The target is a PPC domain-containing protein from Archangium lansinium: MPSSASWGNTVTLVTGVDGWDDDVTHPFLLNGAALVDLSENVGLKIAVPEGATKLTVTTQGPTGTSRDPGDVDLYILNLKPPSTTKYTCKSEYVGIKQVCTITNPPPGSWYIQTYLTSGTYDVKATYE

The starting binder is a nanobody, numbered sequentially along its chain: EVQLVESGGGLVQAGGSLRLSCVASGIDISDDILAWYRQPPGNERDWVATIFEEETYYADSVKGRFTVSRDNAKNTLYLQMNSLEPEDTATYYCWDPNNSIWGQGTLVTVSS

Modelled complex:
């Protein structure tokens, strides 16, 4: 299990969430966890339980410079990996900070895909 | 404008069956994730089932009794409910998370 010391720079990814895991090639983020200091595209997922009222997935950069703010796009989809043409939510604003919020998310795996053009970023997913 | 309209609710005896329909307009549901929720009287909405493409998923309380399906040509989502029990009494809603749209709901009452 992750400890409080492992939050902030590195998070332990987990696999095998019962009843929802049909793609072991996409590791799960724990609820509220972040994967930080990414310098490439990532594919991840989060297991959303029954009864969740909100799922929020964000990307944000480290404290960066005004000269190179970076650019990453965010896509999410329930049950299968997203693409640029198949998604529940996408966020493609200029820069690193992107947000997808889903109200009343159906339970199960929510896949997260990023596409990095430049810079570094963190990705975080939280349900409530 | 995106709309979802449920129908097919009614009064049924325990052990009976009903088929609910949810007709979508303003969107093509063929590739969307769609779900059924239900709200028992005086309670919160509970997830019932999800369909995505050809895959279906069910809450434990309805597995084996309920079947979700869709007819893409009619842009319609279905919920076949068998072996109904009084605990299944609720207003049933279809839900489109892509558009954050609920239907108006259809009431199912299961009498003992």
């Amino acid at each position: 299990m992750p400890s409080s010391a492992s939050w902030g720079n590195t998070v332990t990814l987990v696999t095998g969430v019962d009843g929802w895991d049909d793609d072991v090639t996409h590791p799960f983020l724990l609820n509220g966890a972040a994967l930080v200091d990414l310098s490439e595209n990532v594919g991840l997922k989060i297991a959303v339980p029954e009864g969740a009222t909100k799922l929020t997935v964000t990307t944000q950069g480290p404290t960066g410079t005004s000269r190179d703010p970076g650019d990453v796009d965010l896509y999410i989809l329930n049950l299968k990996p997203p693409s640029t043409t198949k998604y529940t939510c996408k966020s493609e604003y200029v820069g690193i900070k992107q947000v997808c919020t889903i109200t009343n998310p159906p339970p199960g795996s929510w896949y997260i895909q990023t596409y990095l053009t430049s810079g570094t970023y963190d990705v975080k997913a939280t349900y409530e | 404008e995106v709309q979802l309209v449920e129908s097919g609710g009614g009064l049924v005896q325990a052990g009976g069956s009903l088929r609910l329909s949810c007709v979508a307009s303003g969107i093509d549901i063929s590739d969307d994730i769609l779900a059924w929720y239900r709200q028992p009287p005086g309670n919160e909405r509970d997830w019932v089932a999800t369909i995505f493409e050809e895959e279906t998923y069910y809450a434990d309380s309805v597995k084996g009794r309920f079947t979700v399906s869709r007819d893409n040509a009619k842009n319609t989502l279905y919920l076949q409910m068998n072996s109904l029990e009084p605990e299944d009494t609720a207003t049933y809603y279809c839900w489109d998370p892509n558009n954050s749209i609920w239907g108006q709901g259809t009431l199912v009452t299961v009498s003992s």

All structures and outcomes here are computed predictions, untested by experiment.

Problem: State how the F52W replacement in the binder's CDR2 alters the predicted interaction.

Solution: It is greatly diminished. Phe52 rests against the target's Leu77, Leu79, Lys80 and Lys86, whereas the tryptophan mutant cannot be placed reliably, perhaps because its ring is too large. The starting design remains the reference, the best design so far, on which each mutant is built.

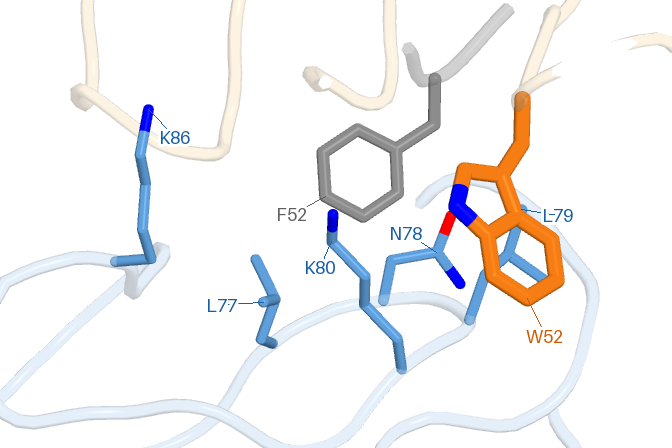
F52W, with the old side chain gray, the new one orange, and target Leu77, Leu79, Lys80 and Lys86 blue. Here and below, any dashes link polar atoms that lie close in one sampled model; the text follows the consensus of the predictions, so the two can differ.

Problem: True or false: E53Y in CDR2 changes predicted binding very little.

Solution: False; it deteriorates sharply. Glu53 forms salt bridges with target Lys80 and Lys86. Neutral tyrosine cannot supply these, which may be why no convincing complex emerges.

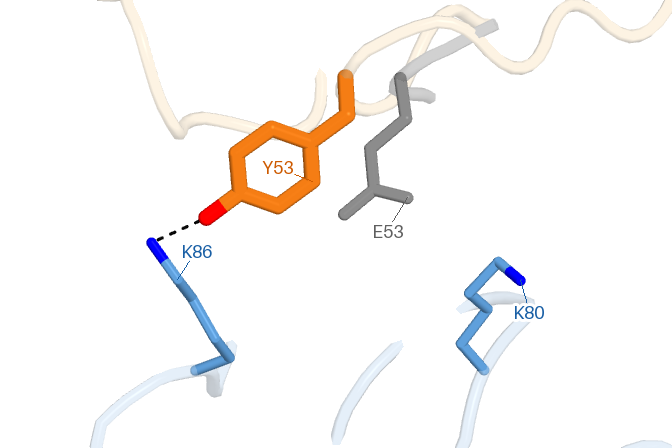
E53Y beside target Lys80 and Lys86.

Problem: Does predicted binding survive W95V in CDR3 intact?

Solution: Yes, essentially intact. Trp95 touches target Asn104 and Pro106 and hydrogen-bonds to the Asn104 backbone. Valine makes no lasting contact, and binder Asn98 loses its bond to target Tyr87, so these contacts appear dispensable here. With nothing gained, Trp95 stays.

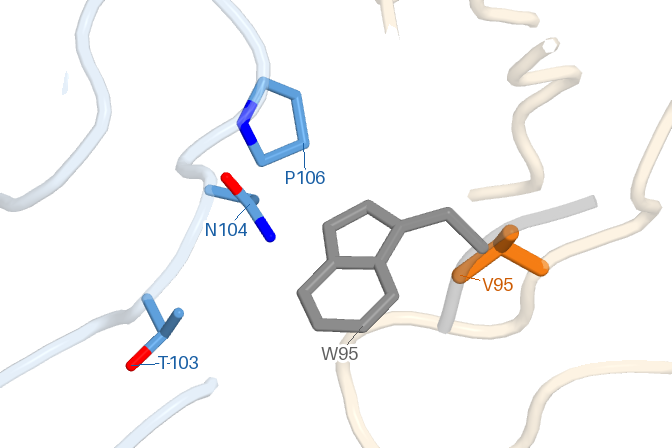
W95V near target Thr103, Asn104 and Pro106.

Problem: If F52Y were the only difference from the reference, would predicted binding remain the same?

Solution: No, it would increase. Tyr52 keeps phenylalanine's contacts with target Leu77 and Lys80 but gives up Leu79 and Lys86. Its hydroxyl shows no hydrogen bond to the target, so the contacts do not explain the gain. This mutant becomes the reference.

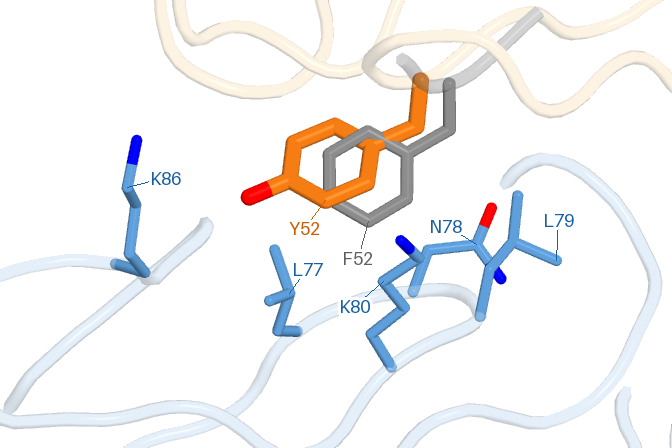
F52Y among target Leu77, Leu79, Lys80 and Lys86.

Problem: Does N98D in CDR3 make the nanobody a weaker predicted binder?

Solution: Yes, much weaker. Asn98 bonds to the backbone of target Tyr87 and touches Thr88. In a shifted pose, Asp98 pairs its backbone with Tyr87, meets target Leu77 and Lys86, and forms a salt bridge with Lys80. The binder's CDR1 also gains contacts, but its Tyr52, Glu53 and Trp95 lose interactions with target Leu77, Lys80 and Asn104, respectively. The rearrangement may cost more than it returns.

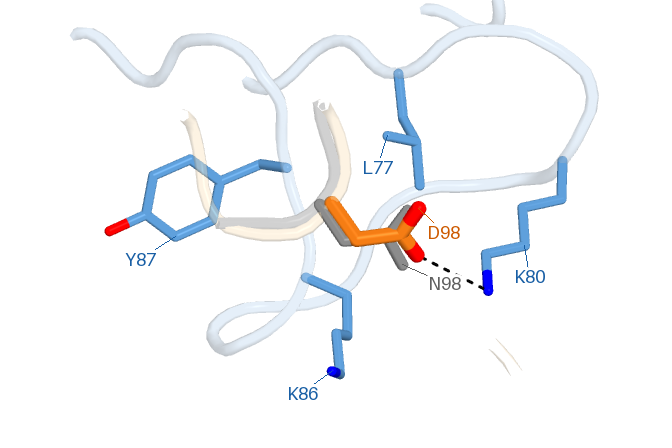
N98D with target Leu77, Lys80, Lys86 and Tyr87, the old binder laid onto the new pose.

Problem: State how Y52H alters the modelled interaction.

Solution: It is diminished. Histidine touches target Leu77 and Lys80 just as tyrosine does, so the contacts alone give no reason. Its smaller, more polar ring may cover their hydrocarbon portions less well.

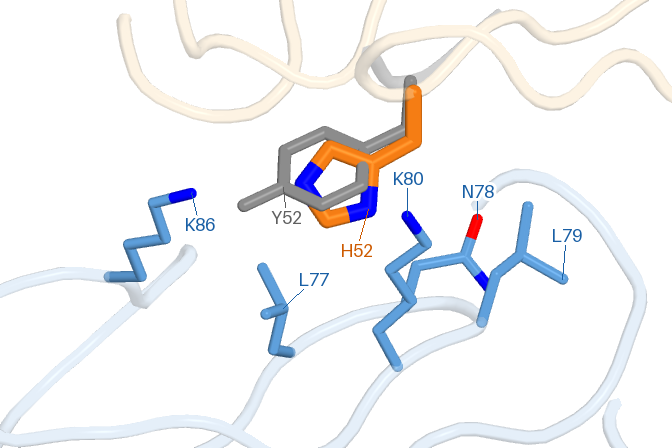
Y52H among target Leu77, Leu79, Lys80 and Lys86.

Problem: True or false: compared with the reference, D31W in CDR1 changes predicted binding very little.

Solution: False; it deteriorates greatly. Asp31 makes a salt bridge with target Lys86. With a bulky, uncharged tryptophan there, the binder finds no dependable placement, plausibly for want of that charge pair.

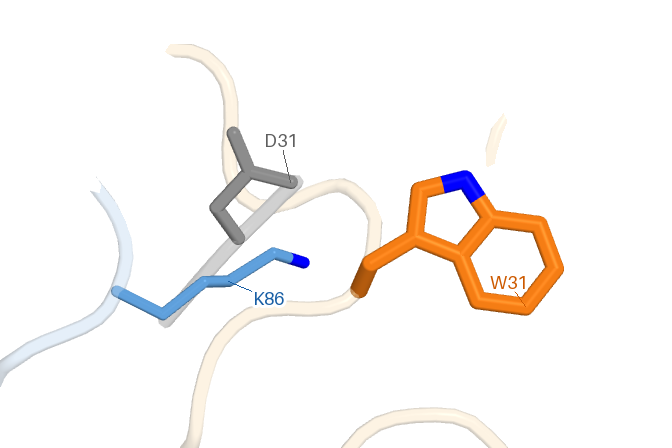
D31W beside target Lys86.

Problem: Is binding expected to survive W95N intact?

Solution: No, it is predicted to weaken severely. Trp95 lies against target Asn104 and Pro106, while the asparagine mutant has no well-defined position on the target. Since valine is tolerated, polarity is a likelier cause than lost bulk.

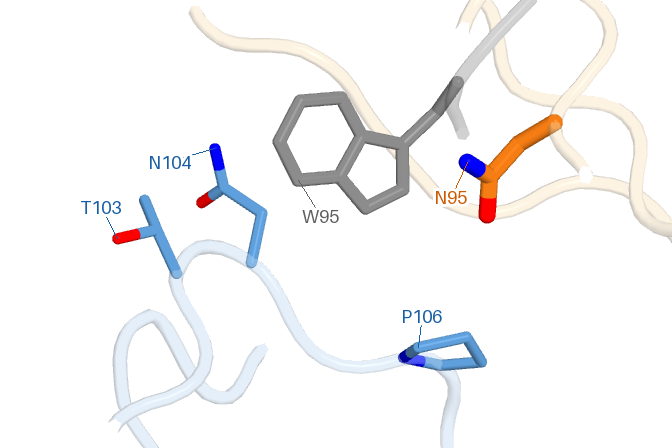
W95N near target Thr103, Asn104 and Pro106.

Problem: If P97M in CDR3 were the only change, would computed binding remain the same?

Solution: No, it would decrease. Met97 keeps proline's contact with target Pro106, reaches Asn78 and bonds through its backbone to Thr88. The binder shifts, adding framework contacts with Pro106 but parting its Ile33, Tyr52 and Glu53 from target Asn78, Leu77 and Lys80, respectively. The gains apparently fall short of the losses.

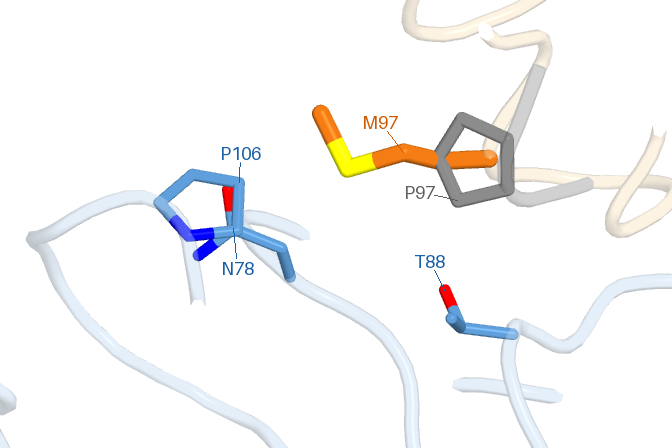
P97M with target Asn78, Thr88 and Pro106, the old binder laid onto the new pose.

Problem: Does P97V make the nanobody a weaker predicted binder?

Solution: No, predicted binding is about unchanged. Val97 trades proline's contact with target Pro106 for a backbone hydrogen bond to Thr88. The pose moves, with the same losses elsewhere as for methionine, while binder Ile33, Arg45 and Trp47 pick up target Leu79, Asn104 and Pro106, respectively. The exchange seems even, and the reference stands.

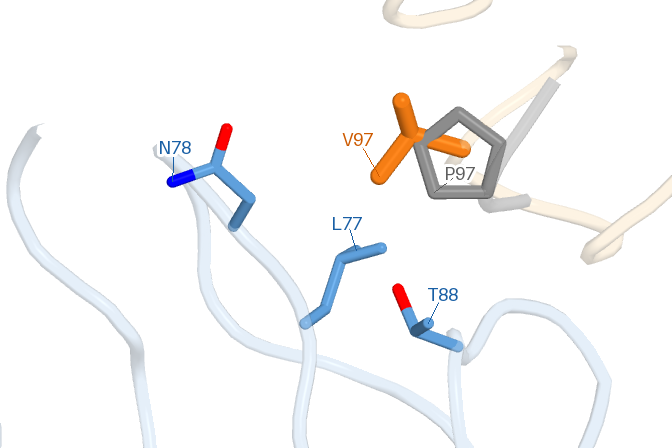
P97V with target Leu77, Asn78 and Thr88, the old binder laid onto the new pose.

Problem: State how D31Y alters the predicted interaction.

Solution: It is greatly diminished. Tyrosine cannot reproduce Asp31's salt bridge with target Lys86, and the complex becomes uncertain. As with tryptophan, lost charge, added bulk or both could be responsible.

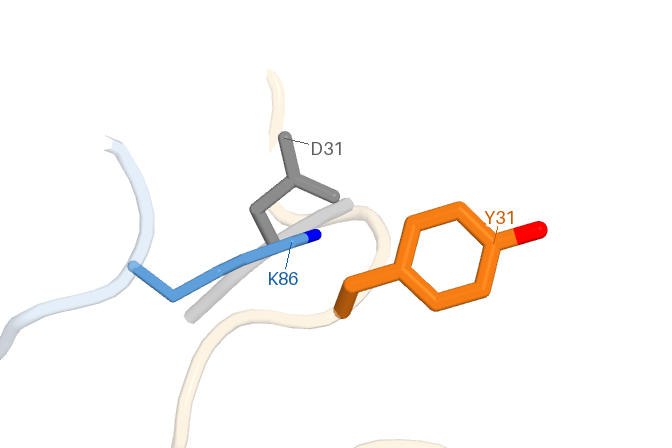
D31Y beside target Lys86, the mutant laid onto the earlier pose.

Problem: True or false: W95T changes modelled binding very little.

Solution: False; it deteriorates sharply. No reliable arrangement replaces the one in which Trp95 meets target Asn104 and Pro106. Threonine resembles the tolerated valine with a hydroxyl in place of a methyl, which again suggests that this position needs a nonpolar side chain.

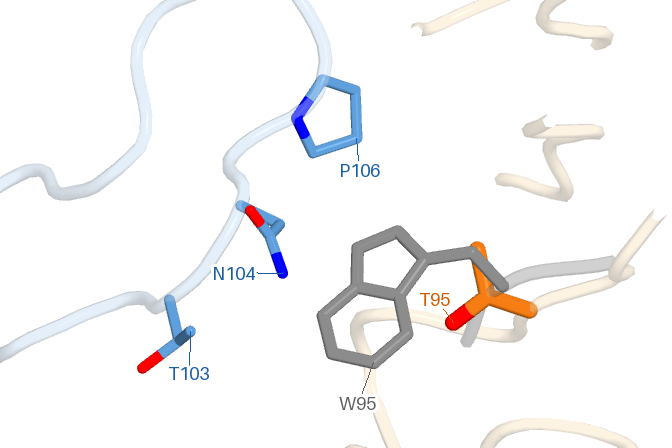
W95T near target Thr103, Asn104 and Pro106.

Problem: Does predicted binding survive P97F intact?

Solution: No, it weakens greatly. Phe97 adds target Asn78 and Trp110 to proline's Pro106 contact. The binder moves, gaining CDR1 contacts with target Leu79 and Lys80 but taking the same losses as with methionine and valine. It lacks their backbone bond to target Thr88, perhaps because the rigid ring keeps the loop from settling.

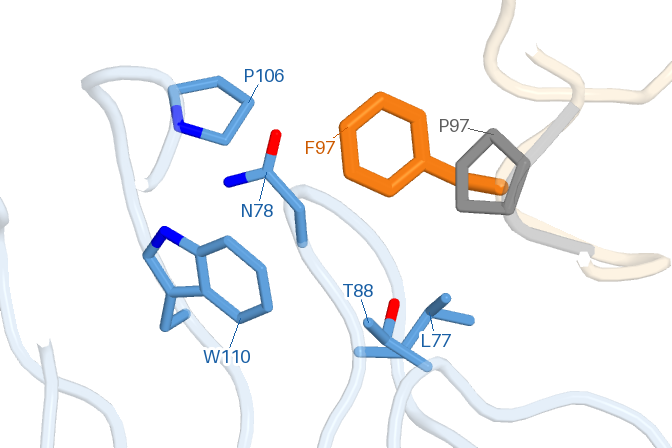
P97F with target Asn78, Thr88, Pro106 and Trp110, the old binder laid onto the new pose.

Problem: If Y52P were the only difference from the reference, would predicted binding remain the same?

Solution: No, it would fall steeply. The ring that lies against target Leu77 and Lys80 is gone, and the binder's placement is unresolved. Proline also restricts the backbone and may distort CDR2.

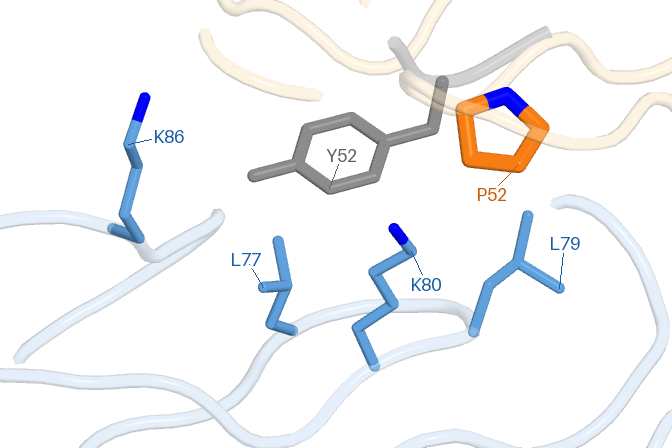
Y52P with target Leu77, Leu79, Lys80 and Lys86, the mutant laid onto the earlier pose.

Problem: Does S100T in CDR3 weaken computed binding?

Solution: No, it is about the same. Serine and threonine both only graze target Thr103, so the extra methyl probably matters little. A salt bridge appears between binder Glu55 and target Lys80 without evident benefit, and Ser100 stays.

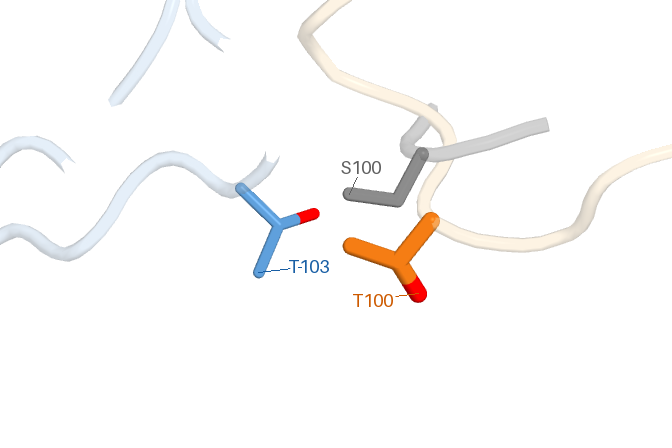
S100T beside target Thr103.

Problem: State how P97L alters the predicted interaction.

Solution: It is enhanced. Where proline touches only target Pro106, Leu97 also reaches Asn78 and Trp110, and its backbone bonds to Thr88, including main chain to main chain. The pose shifts with the same losses as in the other position 97 mutants, while binder Asp32 pairs with target Lys86 and binder Ile33 meets target Leu79 and Lys80. Leucine may succeed by combining the Trp110 contact with the Thr88 bonding, which none of the others does. This mutant becomes the reference.

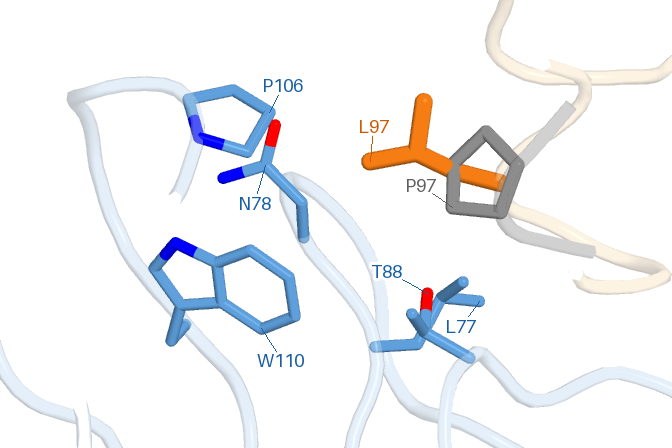
P97L with target Asn78, Thr88, Pro106 and Trp110, the old binder laid onto the new pose.

Problem: With Leu97 in place, does N98D make the nanobody a weaker predicted binder?

Solution: No, a stronger one. Asn98 now already touches target Leu77 and Lys86 and pairs backbones with Tyr87. Asp98 keeps all this and adds a salt bridge with target Lys80, while binder Tyr52 gains target Leu79. Next to Pro97 this replacement moves the binder and does harm; here leucine seems to have established a pose that suits the charge. The replacement is kept.

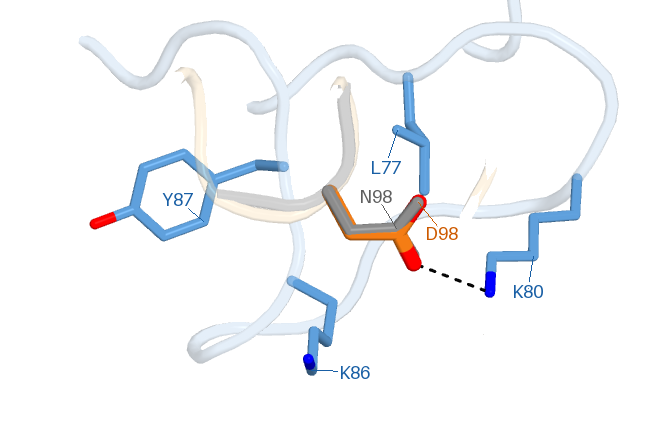
N98D among target Leu77, Lys80, Lys86 and Tyr87.

The best design, F52Y/P97L/N98D, has a confidently modelled interface and is predicted to bind far better than the start: EVQLVESGGGLVQAGGSLRLSCVASGIDISDDILAWYRQPPGNERDWVATIYEEETYYADSVKGRFTVSRDNAKNTLYLQMNSLEPEDTATYYCWDLDNSIWGQGTLVTVSS

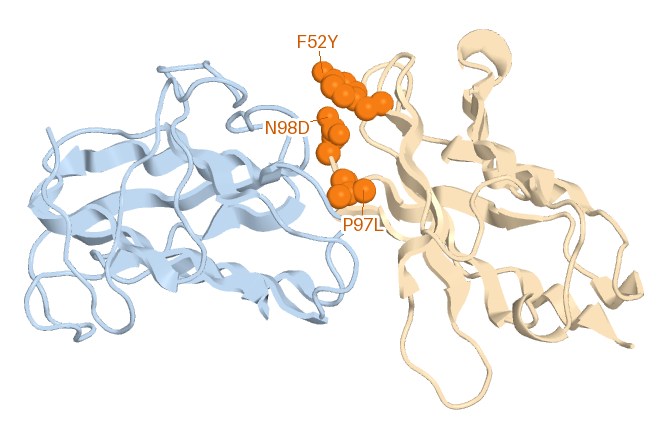
The final complex, with the target pale blue, the binder pale orange and the changed side chains as orange spheres.

The predictions favor a binder whose CDR3 backbone bonds to target Tyr87 and Thr88. Binder position 97 does best with leucine, lying against target Asn78, Pro106 and Trp110, and position 98 then benefits from aspartate facing target Lys80. Position 52 prefers tyrosine, which joins binder Ile33 and Tyr57 around target Leu79. Acidic CDR1 residues suit the target's lysines: in the final complex, binder Asp32 pairs with Lys86 and the Asp31 backbone bonds to Lys80. The binder's framework Tyr37 and Trp47, never varied, help Trp95 cover target Pro106.

The predictions disfavor aromatic replacements for binder Asp31 or Glu53, small polar residues at 95, tryptophan, histidine or proline at 52, and methionine or phenylalanine at 97, all tried before Leu97 shifts the pose. They also disfavor Asp98 beside Pro97, so a charge that suits this target in one pose needs judging afresh in another.